# Antibody swaps against a HicB-like antitoxin

An aspartate on a helix, flanked by small hydrophobic residues, sat at the centre of the modelled site on this target, a HicB-like antitoxin domain-containing protein from Planctomycetota. The binder was an antibody Fv, numbered sequentially along each chain. All structures, and all verdicts on whether binding rose, fell or held, came from computation rather than measurement.

Target: MIRYKAGYKYVDGGVHAQVMDFPAAITCGQDLSEARRLLTVALLDVAETRLELGQSLPLPNPQVSDPEMDIEEPVYLHLSVSTEMEENLAGEIAS

Starting design: VH: EVQLVESGAEVKKPGSSVKVSCMASGGTSSIRRISWVRQAPGQGLEWMGGILRIIDVTNYAQKFQGRVTITADASTSTVYMELSSLRSEDTAVYYCARLQLYLDEDYSNQAMDVWGQGTTVTVSS VL: QSALTQPASLSGSPGQSITISCSGSSSNPFFPLHASWYQQHPGKAPKLIIYDVSKRPSGVSDRLSGSKSGTTASLTISGLQAEDEADYYCSSLENYLYWVFGGGTKLTVL

Co-folded model of the target and the binder:
Amino acid sequence: MIRYKAGYKYVDGGVHAQVMDFPAAITCGQDLSEARRLLTVALLDVAETRLELGQSLPLPNPQVSDPEMDIEEPVYLHLSVSTEMEENLAGEIAS
Amino acid sequence: EVQLVESGAEVKKPGSSVKVSCMASGGTSSIRRISWVRQAPGQGLEWMGGILRIIDVTNYAQKFQGRVTITADASTSTVYMELSSLRSEDTAVYYCARLQLYLDEDYSNQAMDVWGQGTTVTVSS
Amino acid sequence: QSALTQPASLSGSPGQSITISCSGSSSNPFFPLHASWYQQHPGKAPKLIIYDVSKRPSGVSDRLSGSKSGTTASLTISGLQAEDEADYYCSSLENYLYWVFGGGTKLTVL
């Protein structure tokens, strides 16, 4: 579980949402509840995709802030680690 | 070169259901993100829904909510779209398309980079 | 309730350049920043020709280019050829899970 920082901005027609320390995770929703849900989906999708490509995830930045955001709050990335992935990591560390 | 191969044409009666298959030649990684798009005769493209298998999410356009179901079978590298309670206005060509996720440092974007050949579904009495 | 507006038809002569517009809402964070374009010849499936506004997939001619300004994405085809006669659709996410297509533009090469 990795803690990032979400930002939300009320706009005409809905709510914009972005993970400010993982900015590729971006979406919008009709209201705050939907924007929160869709942002967790976006965060999980981009994170799993980076890992599938052998890329690293951005480091969390608790200091990130955007004065244009109406709401800033924690957002959590819940990764599922497969047995194959766990074995690969253990092998690399041991060597 | 990934190819998506869809099942053959269907003629259906109103009130029935149709299930269209979409099989990927590139293995299960090619069905991780699949979208379904239909096109009625002489009309434009209409997104119906999709499946993001990498995160186990399905989602449907509001218009089709409650009538469409999208599922996948990893063992056969196949995605299915089932549309129920068929009406004459459901007469269309149904495409499956792979959603490719492109990642930049500050943004992500997606596009439908590989398309099936289309499945014609005709709904008539 | 098409969120993306395209002209229904356009025409041009061989060798000319033509631009197809796609106008959307300023409230969508994905448009026009990440717009995509699809080409569809009669009786065939759509083909991705532009993604992320201006990027071409492998195998797509450099005569096709994309751009954006304000709330509009544009597809430009230079040096028009008969093979460019097709329907063209712009597309975008509306949110992370929902897609929208423009109404399509029928391009005729005269």
């Amino acid at each position: 579980m990795i803690r990032y920082k979400a930002g939300y901005k009320y706009v005409d027609g809905g709510v914009h949402a972005q993970v400010m320390d993982f900015p590729a995770a971006i979406t919008c929703g009709q209201d705050l509840s939907e924007a929160r849900r869709l942002l967790t989906v976006a965060l999980l999708d981009v994170a799993e995709t980076r890992l599938e490509l052998g890329q690293s995830l951005p480091l969390p930045n608790p200091q990130v802030s955007d004065p244009e955001m109406d709401i800033e709050e924690p957002v959590y990335l819940h990764l599922s680690v497969s047995t194959e992935m766990e074995e690969n990591l253990a092998g690399e560390i041991a060597s | 070169e990934v190819q998506l191969v869809e099942s053959g044409a269907e003629v259906k009666k109103p009130g029935s259901s149709v299930k269209v298959s979409c099989m990927a030649s590139g293995g299960t990684s090619s069905i991780r993100r699949i979208s379904w798009v239909r096109q009625a005769p002489g009309q434009g493209l209409e997104w119906m829904g999709g499946i993001l298998r990498i995160i186990d999410v399905t989602n449907y356009a509001q218009k089709f909510q409650g009538r469409v179901t999208i599922t996948a079978d990893a063992s056969t590298s196949t995605v299915y779209m089932e549309l129920s309670s068929l009406r004459s206005e459901d007469t269309a060509v149904y495409y499956c398309a792979r959603l490719q996720l492109y990642l930049d440092e500050d943004y992500s974007n997606q596009a439908m980079d590989v398309w099936g050949q289309g499945t014609t579904v005709t709904v008539s009495s | 309730q098409s969120a993306l507006t395209q002209p229904a038809s356009l025409s041009g002569s061989p060798g000319q350049s033509i631009t197809i517009s796609c106008s959307g809402s300023s409230s969508n964070p994905f448009f026009p920043l990440h717009a995509s374009w699809y080409q569809q010849h009669p009786g065939k499936a759509p083909k991705l020709i532009i993604y992320d506004v201006s990027k071409r997939p492998s195998g797509v001619s450099d005569r096709l280019s994309g751009s954006k300004s304000g709330t509009t994405a544009s597809l430009t085809i230079s040096g028009l050829q008969a093979e460019d006669e097709a329907d063209y659709y712009c597309s975008s996410l509306e949110n992370y899970l929902y897609w929208v297509f423009g109404g399509g533009t029928k391009l005729t090469v005269l």

That aspartate, target D45, met heavy-chain R33 through a salt bridge and light-chain Y96 through a hydrogen bond. Heavy-chain loops covered the helix around target V46, T49 and E52, while light-chain loops reached target L38, V41 and the strand carrying T27 and C28. Each candidate was built from, and compared with, the best design so far, called the template.

## Heavy-chain D106V, light-chain F30T and N95V

With D106V, F30T and N95V, the binder was predicted to bind less avidly. Light-chain F30 had rested on target I26 and T27, whereas the small threonine only grazed C28. Light-chain V95 kept the asparagine's contacts, and heavy-chain V106 gained a backbone hydrogen bond to target A24, but the pose moved. Lost cover over the strand may have contributed.

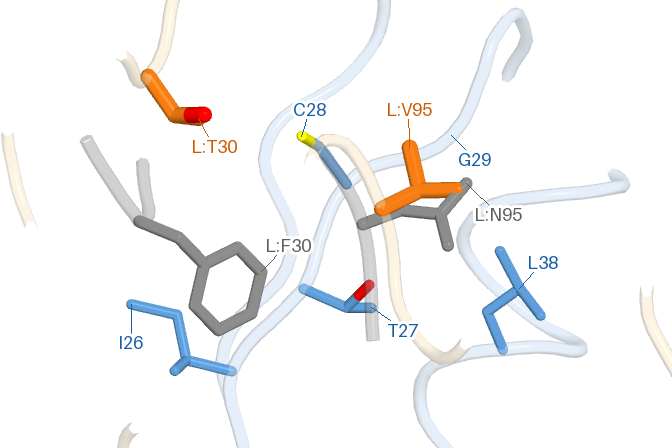
Light-chain N95V and F30T near target I26, T27, C28 and L38, with old side chains gray, new ones orange and target residues blue. These views use one predicted model apiece and draw its polar contacts as dashes; only those that persist from model to model count as bonds in the text.

## Heavy-chain L103I, light-chain Y96I

Our calculations indicated that L103I with Y96I strongly disfavored complex formation. Heavy-chain I103 still lay against target V46, T49 and R50. Light-chain I96 touched hydrophobic helix residues but lost the tyrosine's hydrogen bonds to target T27 and D45, the likelier cause.

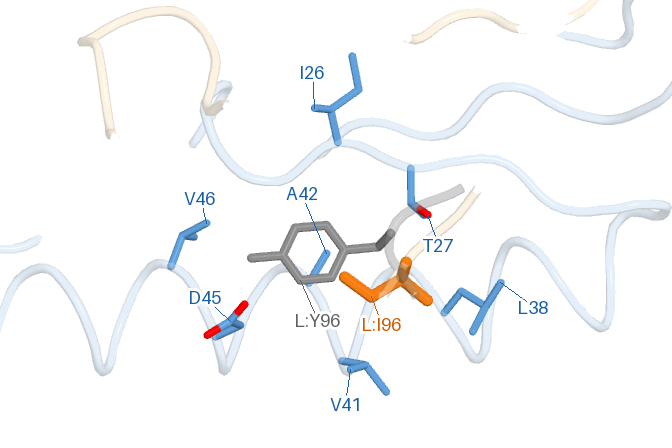
Light-chain Y96I among target T27, V41, A42 and D45.

## Heavy-chain I54Y and D106R

What I54Y with D106R did to predicted binding was reduce it. Heavy-chain Y54 kept contact with target E48 and added hydrogen bonds to D45, while heavy-chain position 106 stayed at the fringe. The contacts did not explain the decline.

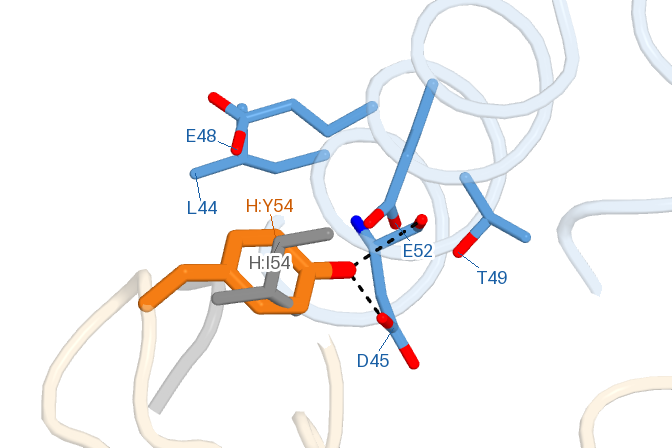
Heavy-chain I54Y beside target D45 and E48.

## Heavy-chain L52I, light-chain P29L

With L52I and P29L, the binder was expected to bind more avidly, and this candidate became the template. Heavy-chain position 52 only brushed target D45 before and after. Light-chain P29 had touched target H16 and C28; leucine reached G13 and G14 as well as C28. Glycines leave backbone exposed, which a longer hydrophobic side chain could plausibly cover.

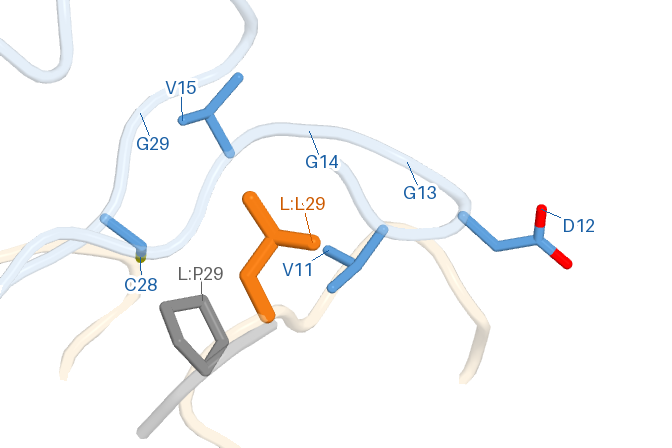
Light-chain P29L near target G13, G14 and C28, with the old binder laid onto the new pose.

## Heavy-chain R32N, light-chain L29P

Our calculations indicated that R32N with L29P was roughly neutral toward complex formation, so the template stayed. Heavy-chain N32 replaced a salt bridge to target E52 with a hydrogen bond, and light-chain P29 returned to target H16 and C28. Unless the swaps offset each other, neither arginine nor leucine was essential.

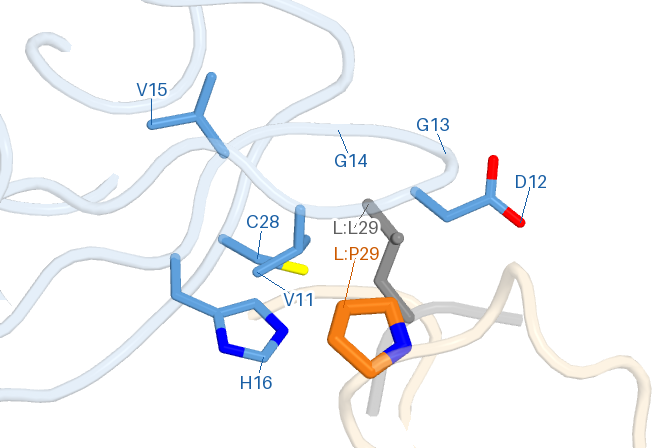
Light-chain L29P near target G13, G14, H16 and C28.

## Light-chain L29F, F30S and L97R

The modelled effect of L29F, F30S and L97R was to reduce binding. Light-chain positions 29 and 30 lost steady contact with the target's strands. Light-chain R97 formed a salt bridge to target E34 and kept L38 but left V41, and the binder shifted. The new charge pair apparently could not repay the lost packing.

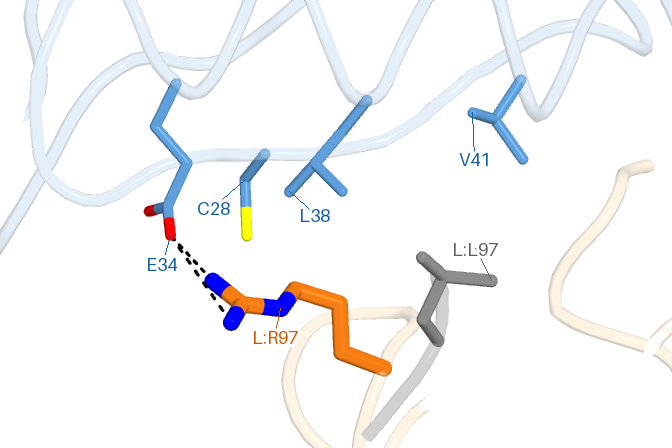
Light-chain L97R near target E34, L38 and V41.

## Heavy-chain Y107V and S108Y

With Y107V and S108Y, the binder was computed to bind less avidly. Heavy-chain position 107 lost its faint contact. Heavy-chain Y108 lay against target A24 and V46 but gave up serine's hydrogen bond to the A24 backbone, suggesting that a short hydroxyl side chain suited this loop better.

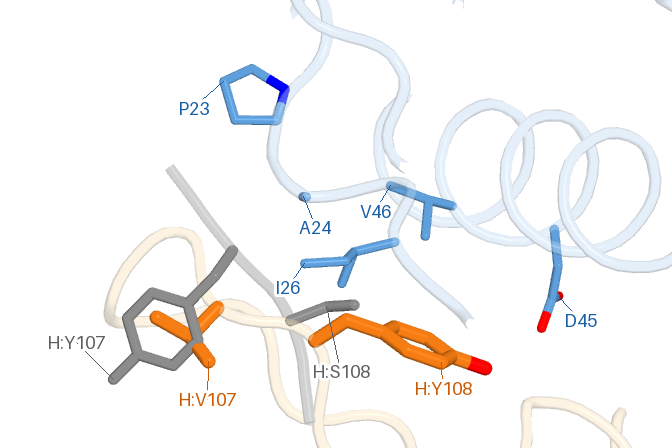
Heavy-chain S108Y and Y107V near target P23, A24 and V46.

## Heavy-chain I52Y, light-chain Y96F

Our calculations indicated that I52Y with Y96F strongly disfavored complex formation. Heavy-chain position 52 remained marginal. Light-chain F96, lacking the hydroxyl, lost the hydrogen bonds to target T27 and D45 and lay against Q30 in a displaced pose. A ring alone seemed insufficient, although the bulkier heavy-chain Y52 could have shared the blame.

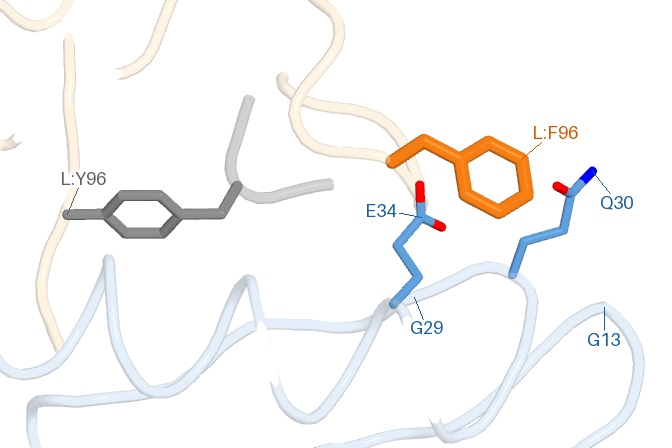
Light-chain Y96F near target G29 and Q30, with the old binder laid onto the new pose.

## Heavy-chain R32H, I52H and D106W

What R32H, I52H and D106W did to predicted binding was lower it. Heavy-chain H32 traded the salt bridge to target E52 for a hydrogen bond, while the other positions kept their contacts. Asparagine had made that trade without an overall loss, so the contacts left this result unexplained.

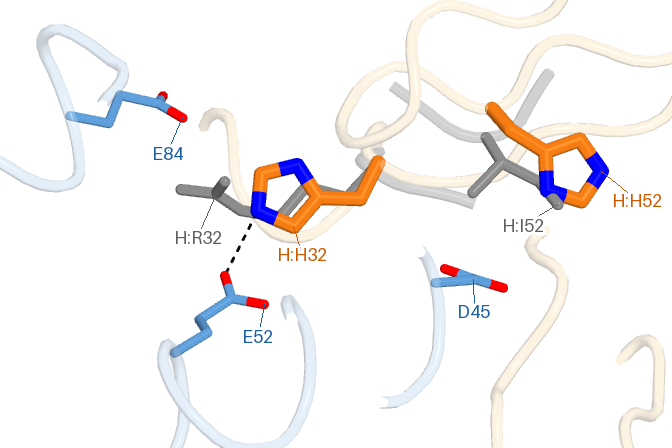
Heavy-chain R32H and I52H near target D45 and E52.

## Heavy-chain E105Y, light-chain Y96L

With E105Y and Y96L, the binder was expected to bind far less avidly. Heavy-chain position 105 lost only glancing contacts. Light-chain L96 kept the backbone hydrogen bond to target T27 and still touched V41 and A42, but could not hydrogen-bond to D45. This pointed to the aspartate's need for a side-chain donor.

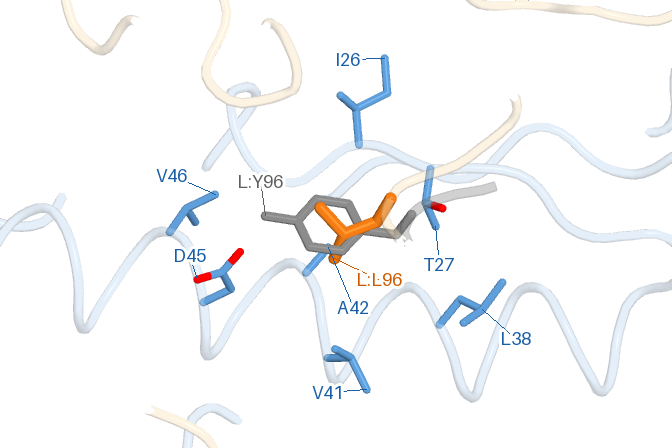
Light-chain Y96L among target T27, V41, A42 and D45.

## Light-chain E94G and L97F

Our calculations indicated that E94G with L97F disfavored complex formation. Light-chain position 94 lost a faint touch on target C28, and light-chain F97 abandoned target L38 and V41 as the pose moved. The ring may have fitted poorly, or glycine may have loosened the loop.

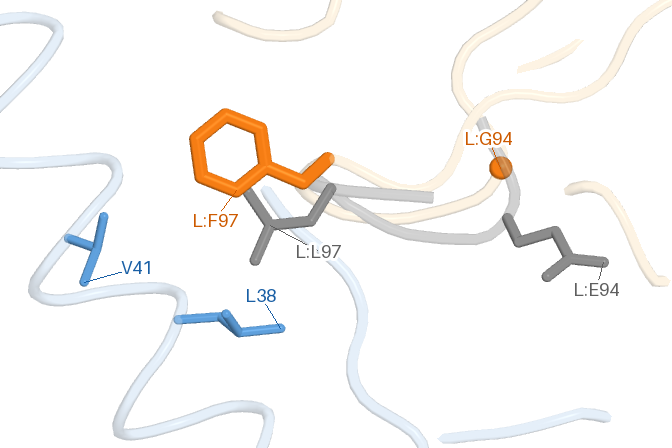
Light-chain L97F and E94G near target L38 and V41.

## Heavy-chain D104E, light-chain F30M and L93P

The modelled effect of D104E, F30M and L93P was to improve binding, making this candidate the template. Heavy-chain E104 kept the backbone hydrogen bond to target R50, light-chain M30 kept T27 and C28, and light-chain position 93 still made no steady contact. Light-chain L29 newly reached target V11. Proline may have steadied its loop, but no swap could be credited alone.

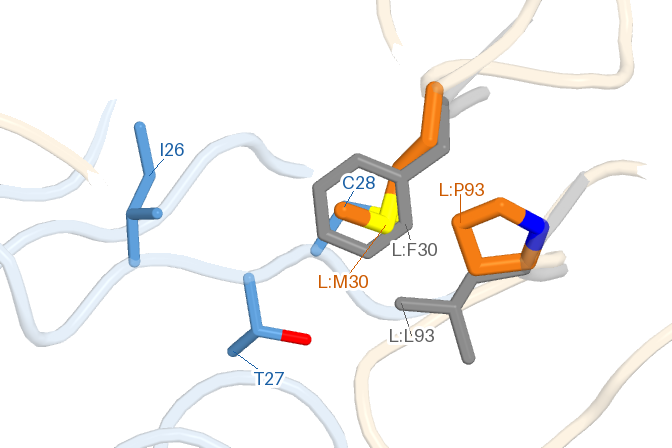
Light-chain F30M and L93P near target I26, T27 and C28.

## Heavy-chain I52D, light-chain L29P and M30F

With I52D, L29P and M30F, the binder was predicted to bind far less avidly, and no reliable pose emerged. The light-chain swaps restored starting residues along the target's strands. Heavy-chain I52 had by then settled against target D45, so repulsion between aspartates was a plausible cause.

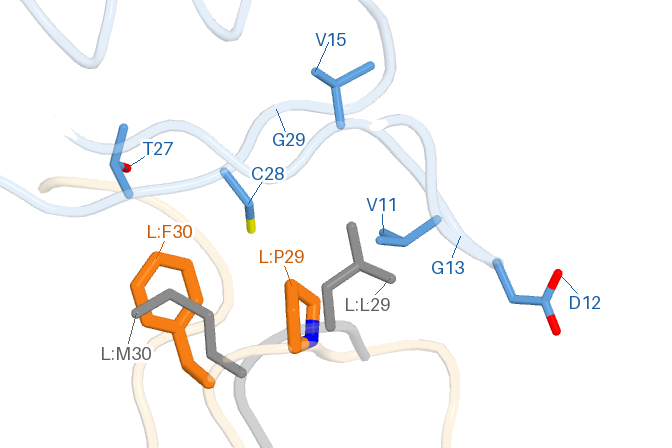
Light-chain L29P and M30F near target V11, G13, T27 and C28.

## Heavy-chain I54T, light-chain Y96W

Our calculations indicated that I54T with Y96W was about neutral toward complex formation, and the template stayed. Heavy-chain position 54 remained peripheral. Light-chain W96 preserved the hydrogen bonds to target T27 and D45 and lay against A42 and V46. Its ring NH presumably stood in for tyrosine's hydroxyl, as isoleucine, phenylalanine and leucine could not.

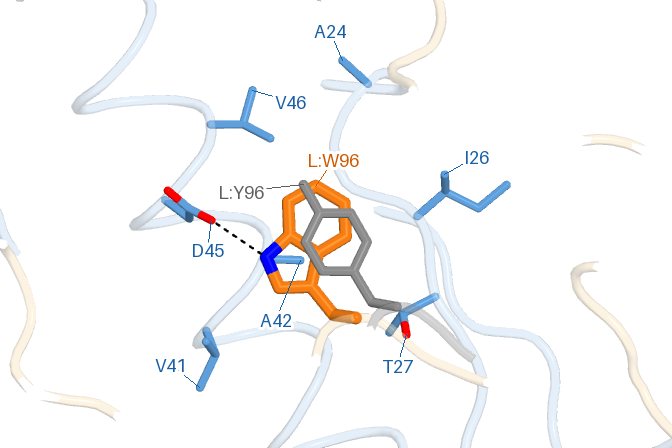
Light-chain Y96W among target T27, A42, D45 and V46.

## Heavy-chain Y107G and S108L

What Y107G with S108L did to predicted binding was reduce it. Heavy-chain G107 only skimmed the target, as tyrosine had. Heavy-chain L108 moved to target I26, and heavy-chain L103 slipped off target V46. Again, the decline accompanied loss of serine's hydrogen bond to target A24.

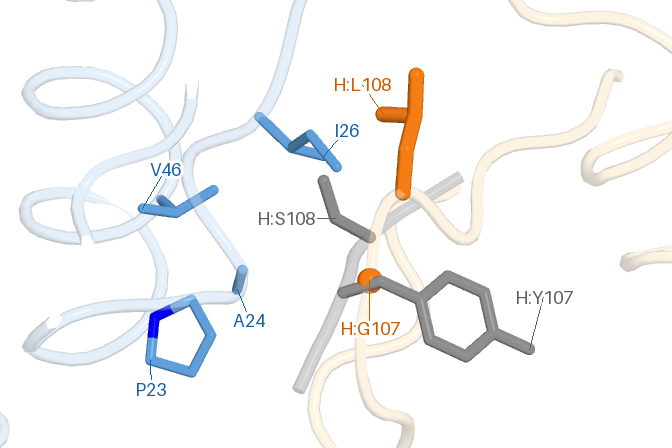
Heavy-chain S108L and Y107G near target A24, I26 and V46.

## Heavy-chain I52G and L101N, light-chain L29M

With I52G, L101N and L29M, the binder was expected to bind far less avidly, and its placement became uncertain. Heavy-chain I52 and L101 had covered target D45, V46 and T49, and light-chain L29 the strands around G14. Glycine and polar asparagine probably stripped hydrophobic cover from the helix.

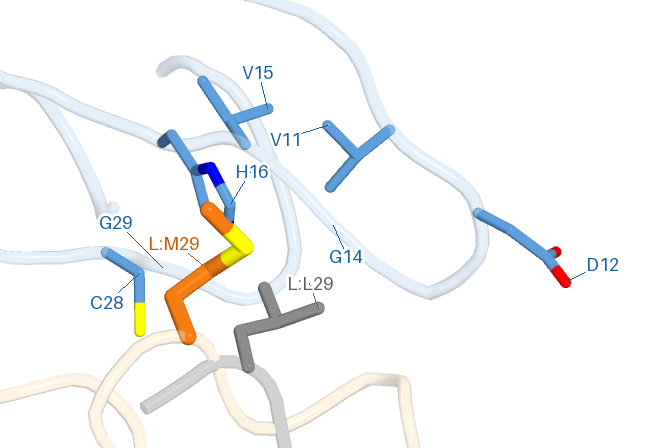
Light-chain L29M near target V11, G14, H16 and C28, with the variant laid onto the earlier design's pose.

## Heavy-chain I54L and Q100E

Our calculations indicated that I54L with Q100E favored complex formation, and this candidate became the template. Heavy-chain position 54 still only grazed the helix, and position 100 had no steady contact. Heavy-chain R32 gained a salt bridge to target E48, but that had also appeared in a neutral candidate, so the explanation was incomplete.

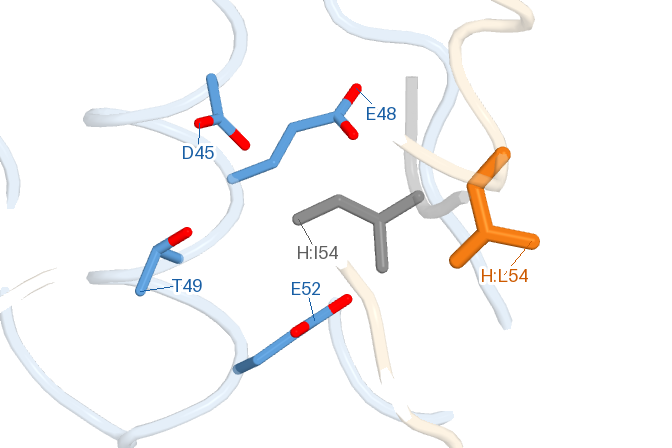
Heavy-chain I54L near target D45, E48 and E52.

## Heavy-chain D106V, light-chain N95F

The modelled effect of D106V with N95F was to reduce binding. Heavy-chain V106 settled on target P23, and light-chain F95 extended beyond target C28 and L38 to G29 and Q30. Light-chain L97, however, lost target L38 and V41 to light-chain Y96, suggesting that the added bulk rearranged the loop.

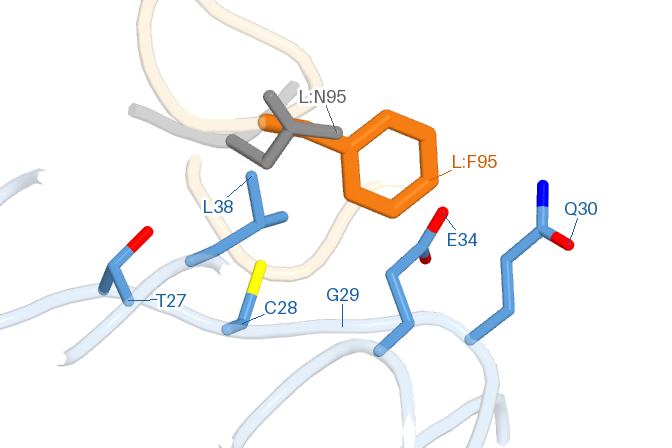
Light-chain N95F near target C28, G29, Q30 and L38.

## The resulting design

The best design carried heavy-chain L52I, I54L, Q100E and D104E with light-chain P29L, F30M and L93P. It had a confidently modelled interface and was predicted to bind far better than the start.

Final design: VH: EVQLVESGAEVKKPGSSVKVSCMASGGTSSIRRISWVRQAPGQGLEWMGGIIRLIDVTNYAQKFQGRVTITADASTSTVYMELSSLRSEDTAVYYCARLELYLEEDYSNQAMDVWGQGTTVTVSS VL: QSALTQPASLSGSPGQSITISCSGSSSNLMFPLHASWYQQHPGKAPKLIIYDVSKRPSGVSDRLSGSKSGTTASLTISGLQAEDEADYYCSSPENYLYWVFGGGTKLTVL

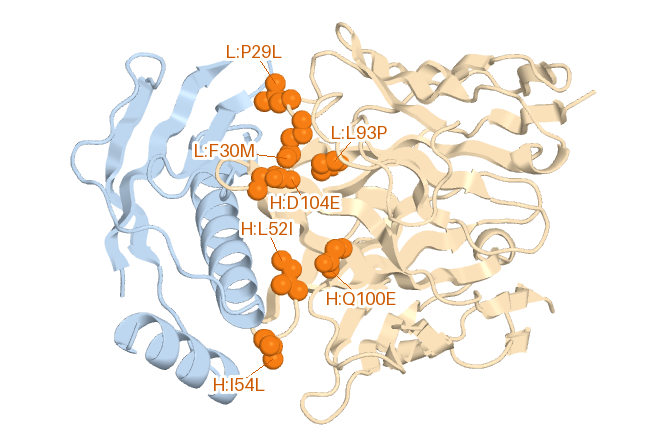
The whole final complex, with the target pale blue, the binder pale orange and side chains that differ from the start as orange spheres.

## What this target wanted

Because swaps always came in groups, these preferences were inferences. Most clearly, the predictions favored an aromatic hydrogen-bond donor, tyrosine or tryptophan, at light-chain 96, bridging target T27 and D45. Heavy-chain R33 and R32 complemented the target's acidic D45, E48 and E52, although position 32 appeared to tolerate asparagine.

Around that centre, they favored aliphatic side chains at heavy-chain 52, 101 and 103 over the helix, and leucine at light-chain 97 against target L38 and V41. The strands suited leucine or proline at light-chain 29 and methionine or phenylalanine at light-chain 30. Heavy-chain 108 suited serine, bonded to the target A24 backbone.

The predictions disfavored losing the donor at light-chain 96, placing an acid at heavy-chain 52, shrinking light-chain 30 to a small polar residue, and adding bulk at light-chain 95 or 97 or heavy-chain 108. Every candidate that replaced heavy-chain D106 also fared worse, despite its sparse contacts.